Biochemist: The starting design is a 63-residue minibinder: ETVEELFDRLGKELPDELSDEGVEEIESALEEAAKGNPNVPVEVRTAIDEDGNEVAEVLVQIQ

Its target is ISCpe2, transposase orfB, from Bacillota: MQVNKAYKFRIYPNKKQIELINKTIGCSRFVFNFFLGKQKEKDAYWYIVEEMVQNGQLPINNWRGQFLNKYETLKSLPELKKHYSFLKEVDSIALQKSVENLADSCGRYYKKQNKQPLFKSKKNRVQSYTTKQTNGNIAVMNNYIKLPKLGHVRFRKVVK

A model of the two together, with the target as the first chain:
Amino acid sequence: MQVNKAYKFRIYPNKKQIELINKTIGCSRFVFNFFLGKQKEKDAYWYIVEEMVQNGQLPINNWRGQFLNKYETLKSLPELKKHYSFLKEVDSIALQKSVENLADSCGRYYKKQNKQPLFKSKKNRVQSYTTKQTNGNIAVMNNYIKLPKLGHVRFRKVVK
Amino acid sequence: ETVEELFDRLGKELPDELSDEGVEEIESALEEAAKGNPNVPVEVRTAIDEDGNEVAEVLVQIQ
């Protein structure tokens, strides 16, 4: 996807909206870190297998370096929500985008294009989540932007 | 460029207002995305300003 323009503007969420924004950020971070942890466990296993191949304990193979499959990981989100029900409280597209971001980062790492992804911290000064338009979930009208689960969030528009 | 890097580079003060033209472009892009393509990713960010207040912003990316 090619980006031609970006619009950045301040929003003025009410107290309940800011609480849900912060919860959504936390859930997105949780999902990212959960699957990154699974990837790191998988990498550690294959490191052991590689050592055994080098020592002659196992046959030579070249299937090392697998990363989380984006599609398979996305399919596991409903089961994850069953175990961690707080994930049901937030915009599901935000959770999907979190998985997609991790999978894309892992893919670039294995292609030697980026460093290994890092666990996300709540101590970072700037926190965010990403969602996207699907089936009219997001709209702008007057001085409000409608966002999934948040409803209408106020912003300021230039008035003549 | 990551969202965090963009935020730091542009400084800490968020635009107070969105122009009428900006609103119209965003409305149009969202309506087209509701029909399927192209995608319009929307990022919601929070940060602490210089006075210690929590502020929030939206970044809309139009292809």

How does the binder sit?

Structural biologist: Its two strands pair with the target's backbone, the first along target Q127 to Q133 and the second along target N4 to I11. Its second helix and the preceding loop cover target Y7, F9, V140 and F155. All structures and binding effects here are computed estimates awaiting experimental confirmation.

Biochemist: Call the best design so far the template. Binder E43 hydrogen-bonds to target S128 and rests against it. Quick sanity check on E43F: gain, loss, or wash?

Structural biologist: A predicted gain, so E43F enters the template. The ring lies against target T130, while binder L14 picks up target A6 and K8, and binder E57 and L59 release that lysine. A nonpolar side chain may suit this strand surface better than a carboxylate, which is costly to strip of water.

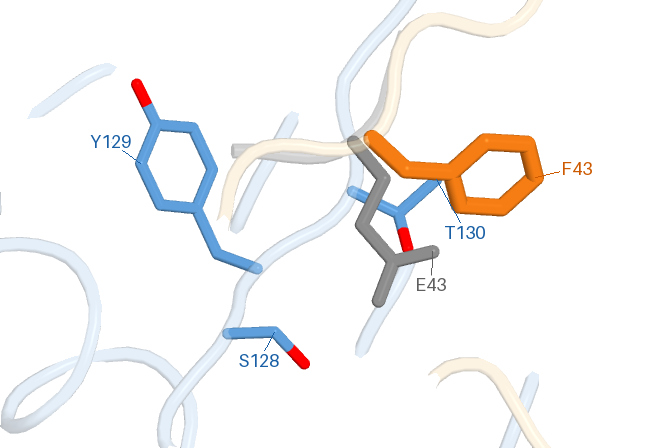
E43F beside target S128, Y129 and T130, with the old side chain gray, the new one orange and target residues blue. Throughout, dashed lines are the polar contacts of just the one model drawn; the text goes by what most predictions agree on, which may be fewer bonds.

Biochemist: Binder E27, in the second helix, only grazes target V140. Is binding diminished in the E27D variant?

Structural biologist: No, it is predicted to be undiminished, and the template stays. The shorter acid also just brushes target V140, so its length probably matters little.

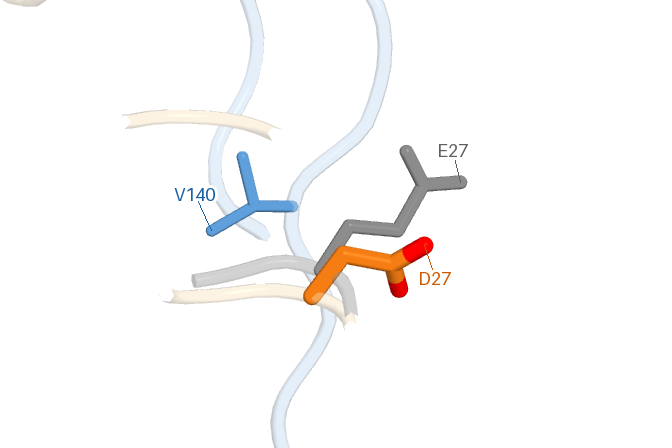
E27D next to target V140.

Biochemist: In the binder's loop, L14 touches target A6, Y7 and K8, while L18 nestles against target Y7, F9 and F155. Where does L14I/L18A land relative to the template?

Structural biologist: Below it, in the predictions. Binder I14 keeps only target Y7, and A18 loses the aromatic contacts and a backbone hydrogen bond to target V158. Alanine is probably too small for that cluster, though this pair cannot separate the edits.

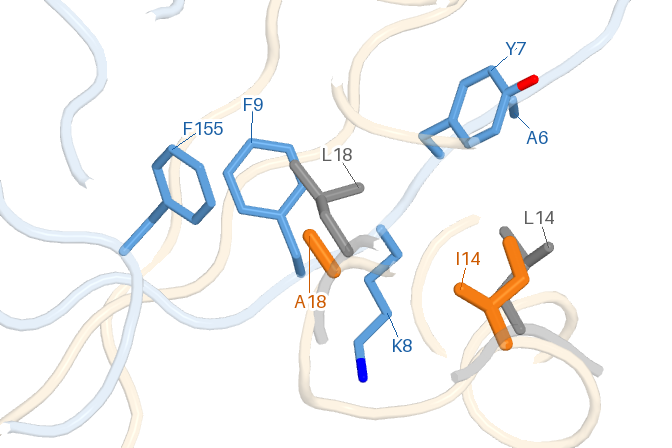
L14I/L18A with target A6, Y7, K8, F9 and F155.

Biochemist: Binder I26, in the second helix, meets target Y7 and V140. Is I26M worth synthesizing if my goal is tighter binding?

Structural biologist: Probably not; predicted binding looks unchanged. Methionine keeps both contacts and reaches target F9, but binder L18 loses target F155, perhaps cancelling any benefit.

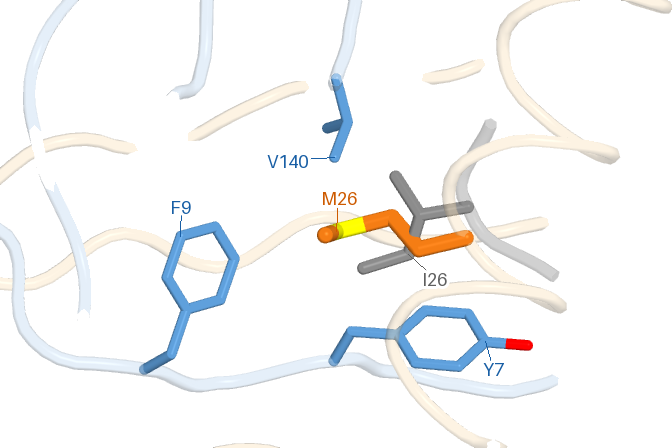
I26M among target Y7, F9 and V140.

Biochemist: Back to binder L14, lying on target A6, Y7 and K8. Is L14I alone a gain, a loss, or a wash?

Structural biologist: A computed wash. Isoleucine still touches target A6 and K8. That points to L18A as the likely cause of the earlier loss.

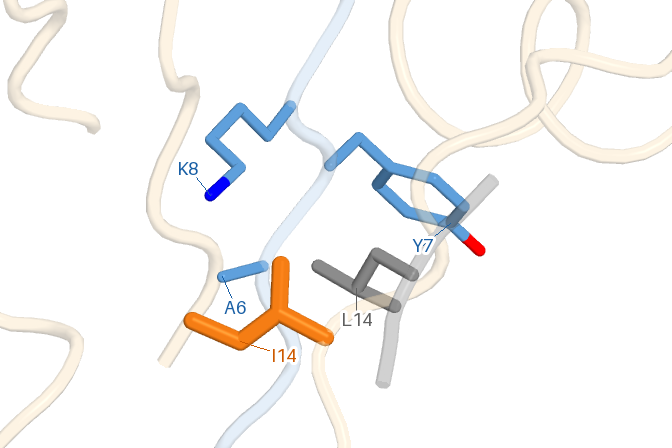
L14I beside target A6, Y7 and K8.

Biochemist: Binder V42, in the first strand, pairs with the backbone of target T131 and contacts target I138. Does V42K diminish binding?

Structural biologist: Yes, predicted binding falls sharply. The binder shifts, K42 pairs with target Q133 instead, and binder L30 loses its hydrogen bond to that glutamine. A long, charged side chain probably fits poorly where valine meets a hydrophobic surface.

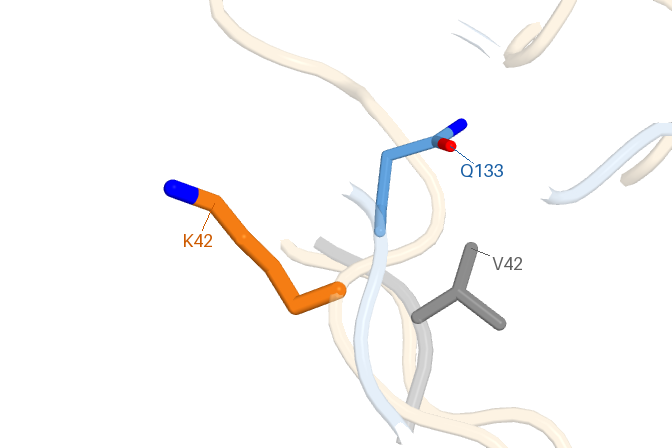
V42K near target Q133, with the old binder laid onto the new pose.

Biochemist: Binder V58, in the second strand, sits on target F9 and I11, as V42 does on target T131 and I138. Where does V42A/V58I land?

Structural biologist: Far below the template, as modelled. No reliable bound arrangement emerges, so there are no new contacts to interpret, and either edit could be responsible.

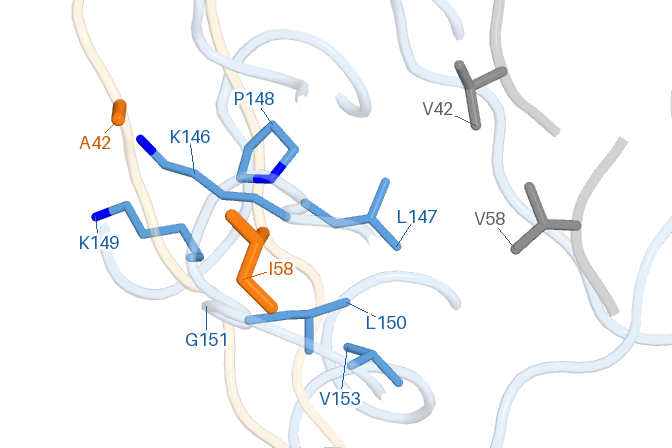
V42A/V58I laid onto the earlier design's pose, with target K146 to G151 and V153.

Biochemist: Binder E17, in the loop, skims target K8 and R156 to V158. Is E17Y worth making for tighter binding?

Structural biologist: Probably not; expected binding is about the same. Tyrosine settles against target V158. Despite the basic neighbours, the glutamate's charge seems dispensable.

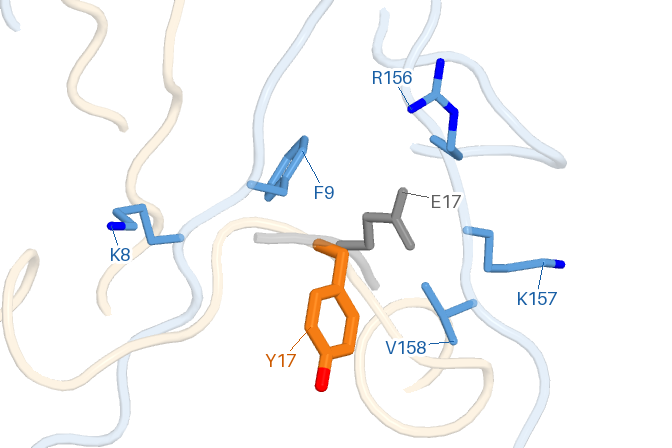
E17Y with target K8, F9, R156, K157 and V158.

Biochemist: Binder L18 occupies the target's aromatic cluster, and V40, in another loop, bonds to the backbone of target Q133. Quick check on L18I/V40I: gain, loss, or wash?

Structural biologist: A predicted wash. Binder I18 retains target Y7, F9 and F155, and I40 keeps the backbone bond. Isoleucine apparently supplies the bulk that alanine lacks at position 18.

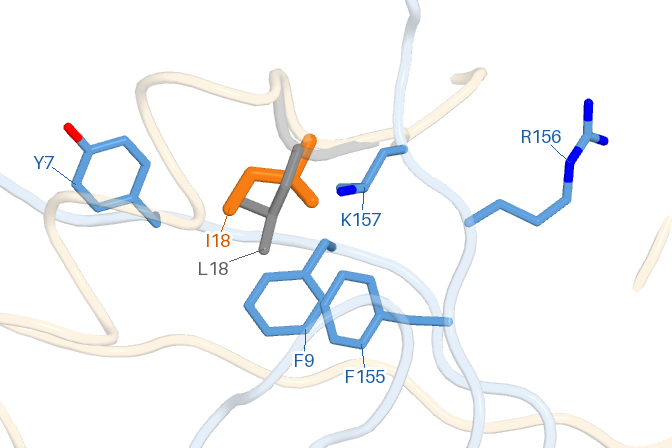
L18I with target Y7, F9, F155, R156 and K157.

Biochemist: L18I/V55L combines that same cluster edit with one at binder V55, which leans on target R10 and Y12 from the second strand. Is binding diminished?

Structural biologist: No, computed binding holds level. Binder I18 again keeps its contacts, while L55 hardly reaches target R10, suggesting that the valine's packing contributes little.

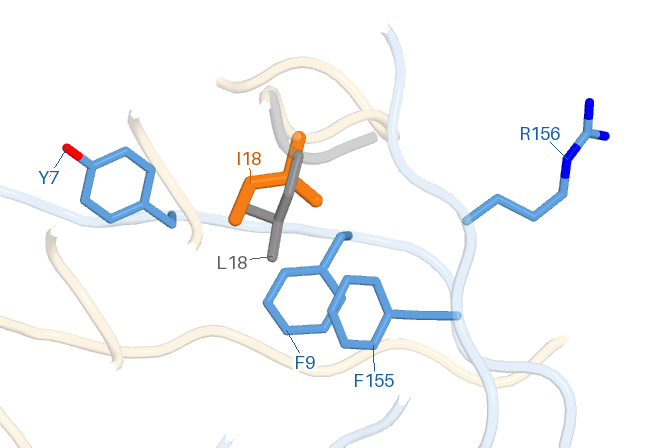
L18I amid target Y7, F9, F155 and R156.

Biochemist: Binder G22, in the second helix, scarcely meets target Y7, and V58 covers target F9 and I11. Where does G22A/V58I stand against the template?

Structural biologist: On par, by prediction. Alanine now rests on target Y7, and binder I58 preserves the valine's contacts. Both sites seem to accept an extra methyl group without rewarding it.

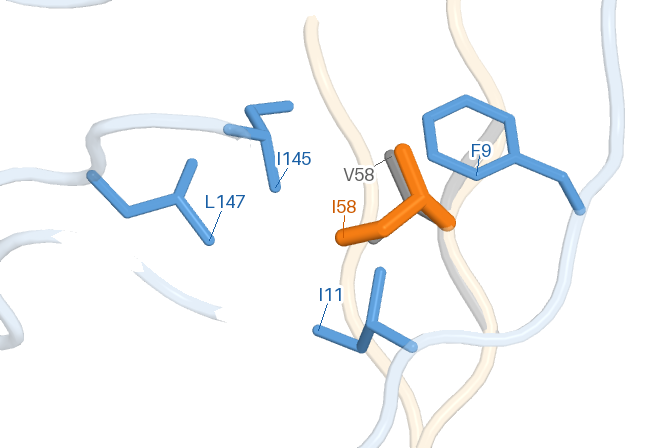
V58I with target F9, I11, I145 and L147.

Biochemist: On that helix, binder E25 forms a salt bridge with target K5 and a hydrogen bond to target Y7. Binder E57, in the second strand, brushes target K8 to R10. Is E25W/E57L worth synthesizing?

Structural biologist: No, it is predicted to bind far worse. The binder moves, neither new residue holds a steady contact, and binder L14 loses target A6 and K8. Removing acids beside a basic target strand plausibly hurts, but neither edit is tried alone.

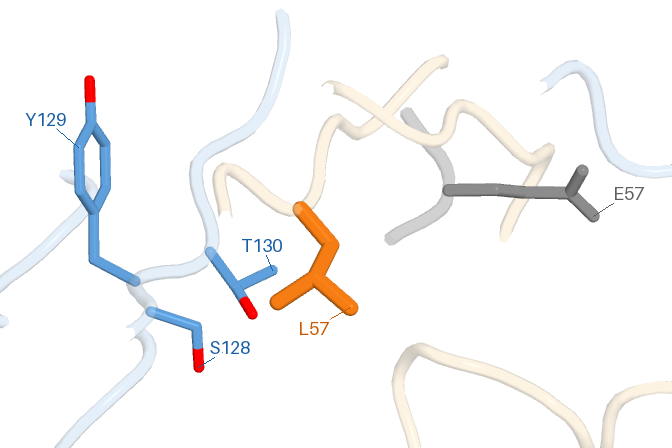
E57L with target S128, Y129 and T130, the old binder laid onto the new pose.

Biochemist: Binder V23, in the second helix, touches target F155 and K157, and binder F43 lies on target T130. V23L/F43L: gain, loss, or wash?

Structural biologist: A wash, as computed. Binder L23 meets target V140 and F155, and L43 meets target S128. Position 43 may not need an aromatic ring, although the edits could be offsetting each other.

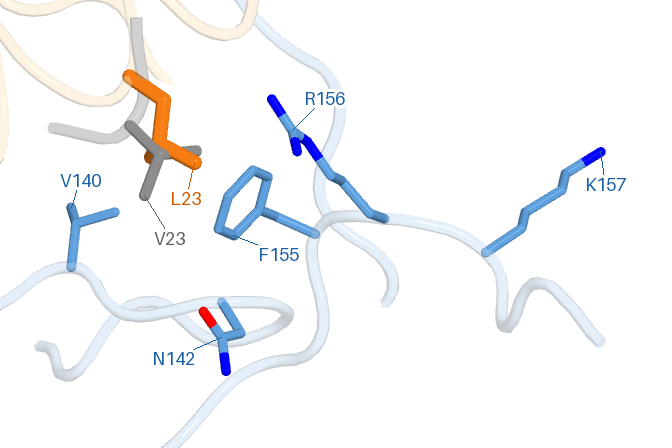
V23L with target V140, N142, F155, R156 and K157.

Biochemist: Take binder V42 again, against target T131 and I138. Is binding diminished with V42A alone?

Structural biologist: Yes, the predicted drop is large. The binder finds no dependable placement, so this edit suffices to explain the V42A/V58I result. With lysine also disfavored, the site probably needs valine's hydrophobic bulk and the branched shape that suits a strand.

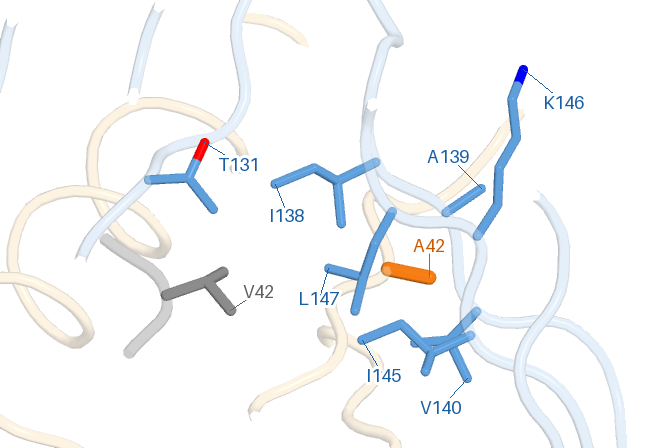
V42A laid onto the earlier design's pose, near target T131, I138, V140 and L147.

Biochemist: In the second helix, binder L30 contacts target Q133, I138, A139 and V140, while G22 grazes target Y7. Where does G22V/L30N land?

Structural biologist: It is modelled below the template. Binder V22 gains target Y7 as L18 loses it, and N30 only skims the leucine's former partners. Polar asparagine probably suits that largely hydrophobic patch poorly, and valine may also crowd the binder's loop.

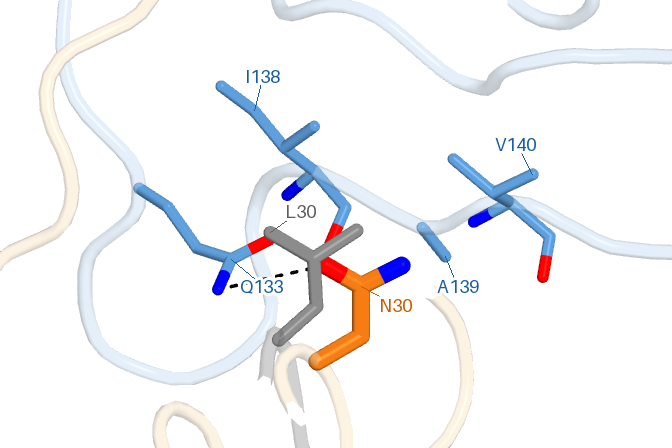
L30N with target Q133, I138, A139 and V140.

Biochemist: Binder E27 has just that glancing contact with target V140. Would E27Q be worth making?

Structural biologist: Probably not; predicted affinity is about level. Glutamine hydrogen-bonds to the backbone of target V140, but binder L30 loses its contact there. A bond that merely replaces one to water may gain little.

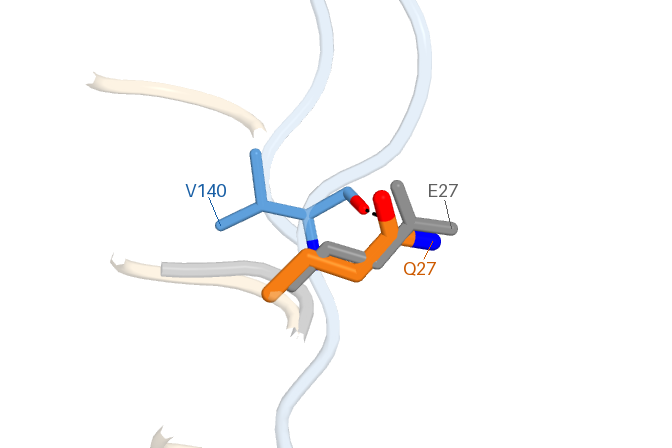
E27Q beside target V140.

Biochemist: In the loop, binder D16 makes a salt bridge with target K8 and a backbone bond with target R10. Binder L59, in the second strand, lightly touches target A6 to K8. D16E/L59P: gain, loss, or wash?

Structural biologist: A large predicted loss. Binder E16 has no stable partner, and P59 only brushes target Y7 and K8. Proline lacks an amide hydrogen and may distort the strand, while the longer acid may misfit the loop. Their shares are unresolved.

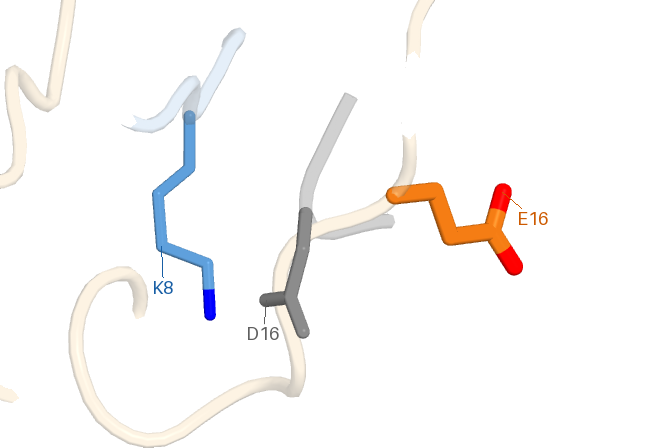
D16E near target K8.

Biochemist: Binder V58 pairs with the backbone of target F9 and covers target F9 and I11. Does V58I by itself diminish binding?

Structural biologist: No, modelled binding is essentially unchanged. Those contacts persist, probably because isoleucine is similarly branched and nonpolar. The template still carries only E43F.

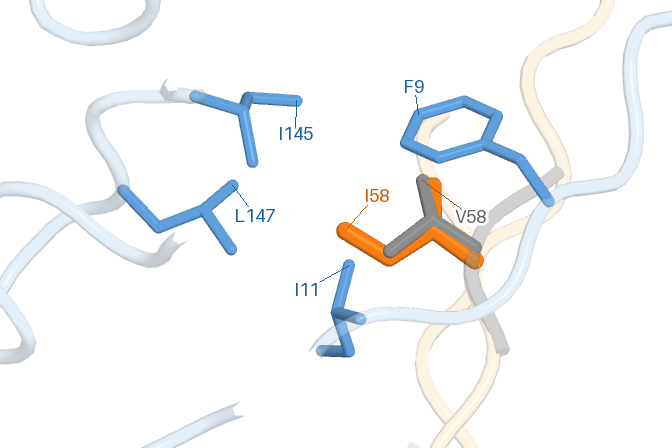
V58I among target F9, I11, I145 and L147.

Biochemist: Binder T46, in the first strand, pairs with the backbone of target Q127, and binder E54, in the second, touches target I18. Where does T46I/E54R land relative to the template?

Structural biologist: Far above it in the predictions, and it becomes the template. Binder I46 nestles among target I11, I21, Y129 and L147, while R54 lies along target I11, P13 and I18. Both strands slide by two residues: binder I46 now pairs with target Y129, V44 with target T131, and R54 with target I11. In the first helix, binder E5 gains a salt bridge to target R108.

Isoleucine probably fills that hydrophobic pocket better than threonine could, and arginine's long aliphatic stem may add packing. Neither can be credited separately.

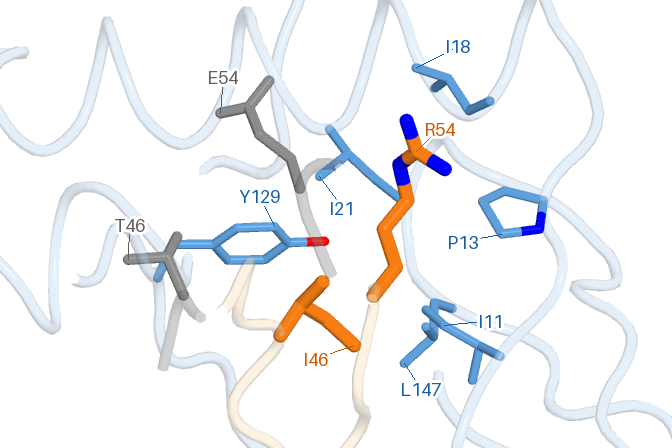
T46I/E54R with target I11, P13, I18, I21, Y129 and L147, the old binder laid onto the new pose.

Biochemist: Which design comes out best overall?

Structural biologist: E43F/T46I/E54R, which has a confidently modelled interface and is predicted to bind far better than the start: ETVEELFDRLGKELPDELSDEGVEEIESALEEAAKGNPNVPVFVRIAIDEDGNRVAEVLVQIQ

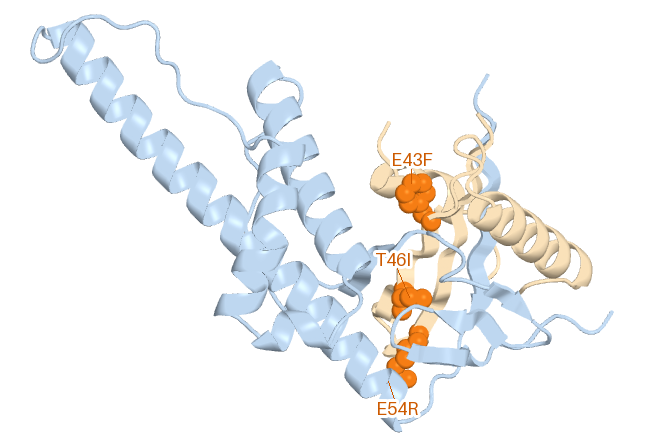
The whole final complex, with the target pale blue, the binder pale orange and side chains that differ from the start as orange spheres.

Biochemist: So what does this target want from a binder?

Structural biologist: The predictions favor two strands paired with the target's backbone and backed by hydrophobic side chains. They favor a nonpolar residue at binder position 43, where phenylalanine finally rests on target K97 and K132, and isoleucine at 46 together with arginine at 54. A branched hydrophobic residue seems to belong against target I138, a place held by binder V42 before the slide and V44 after it.

Beyond the strands, they favor leucine or isoleucine at binder position 18 for target Y7, F9 and F155, and leucine at 30 for target I138 to V140. Binder D16 and E25 look worth keeping as acids, ending up opposite target R10 and K5, respectively. The evidence for these loop and helix positions comes from paired edits.

They disfavor alanine or lysine at binder position 42, at least in the earlier pairing, and probably also proline in a pairing strand, small or polar replacements for the anchoring leucines, and removal of salt-bridging acids. Conservative swaps at binder positions 14, 26, 27 and 58 are expected to change little.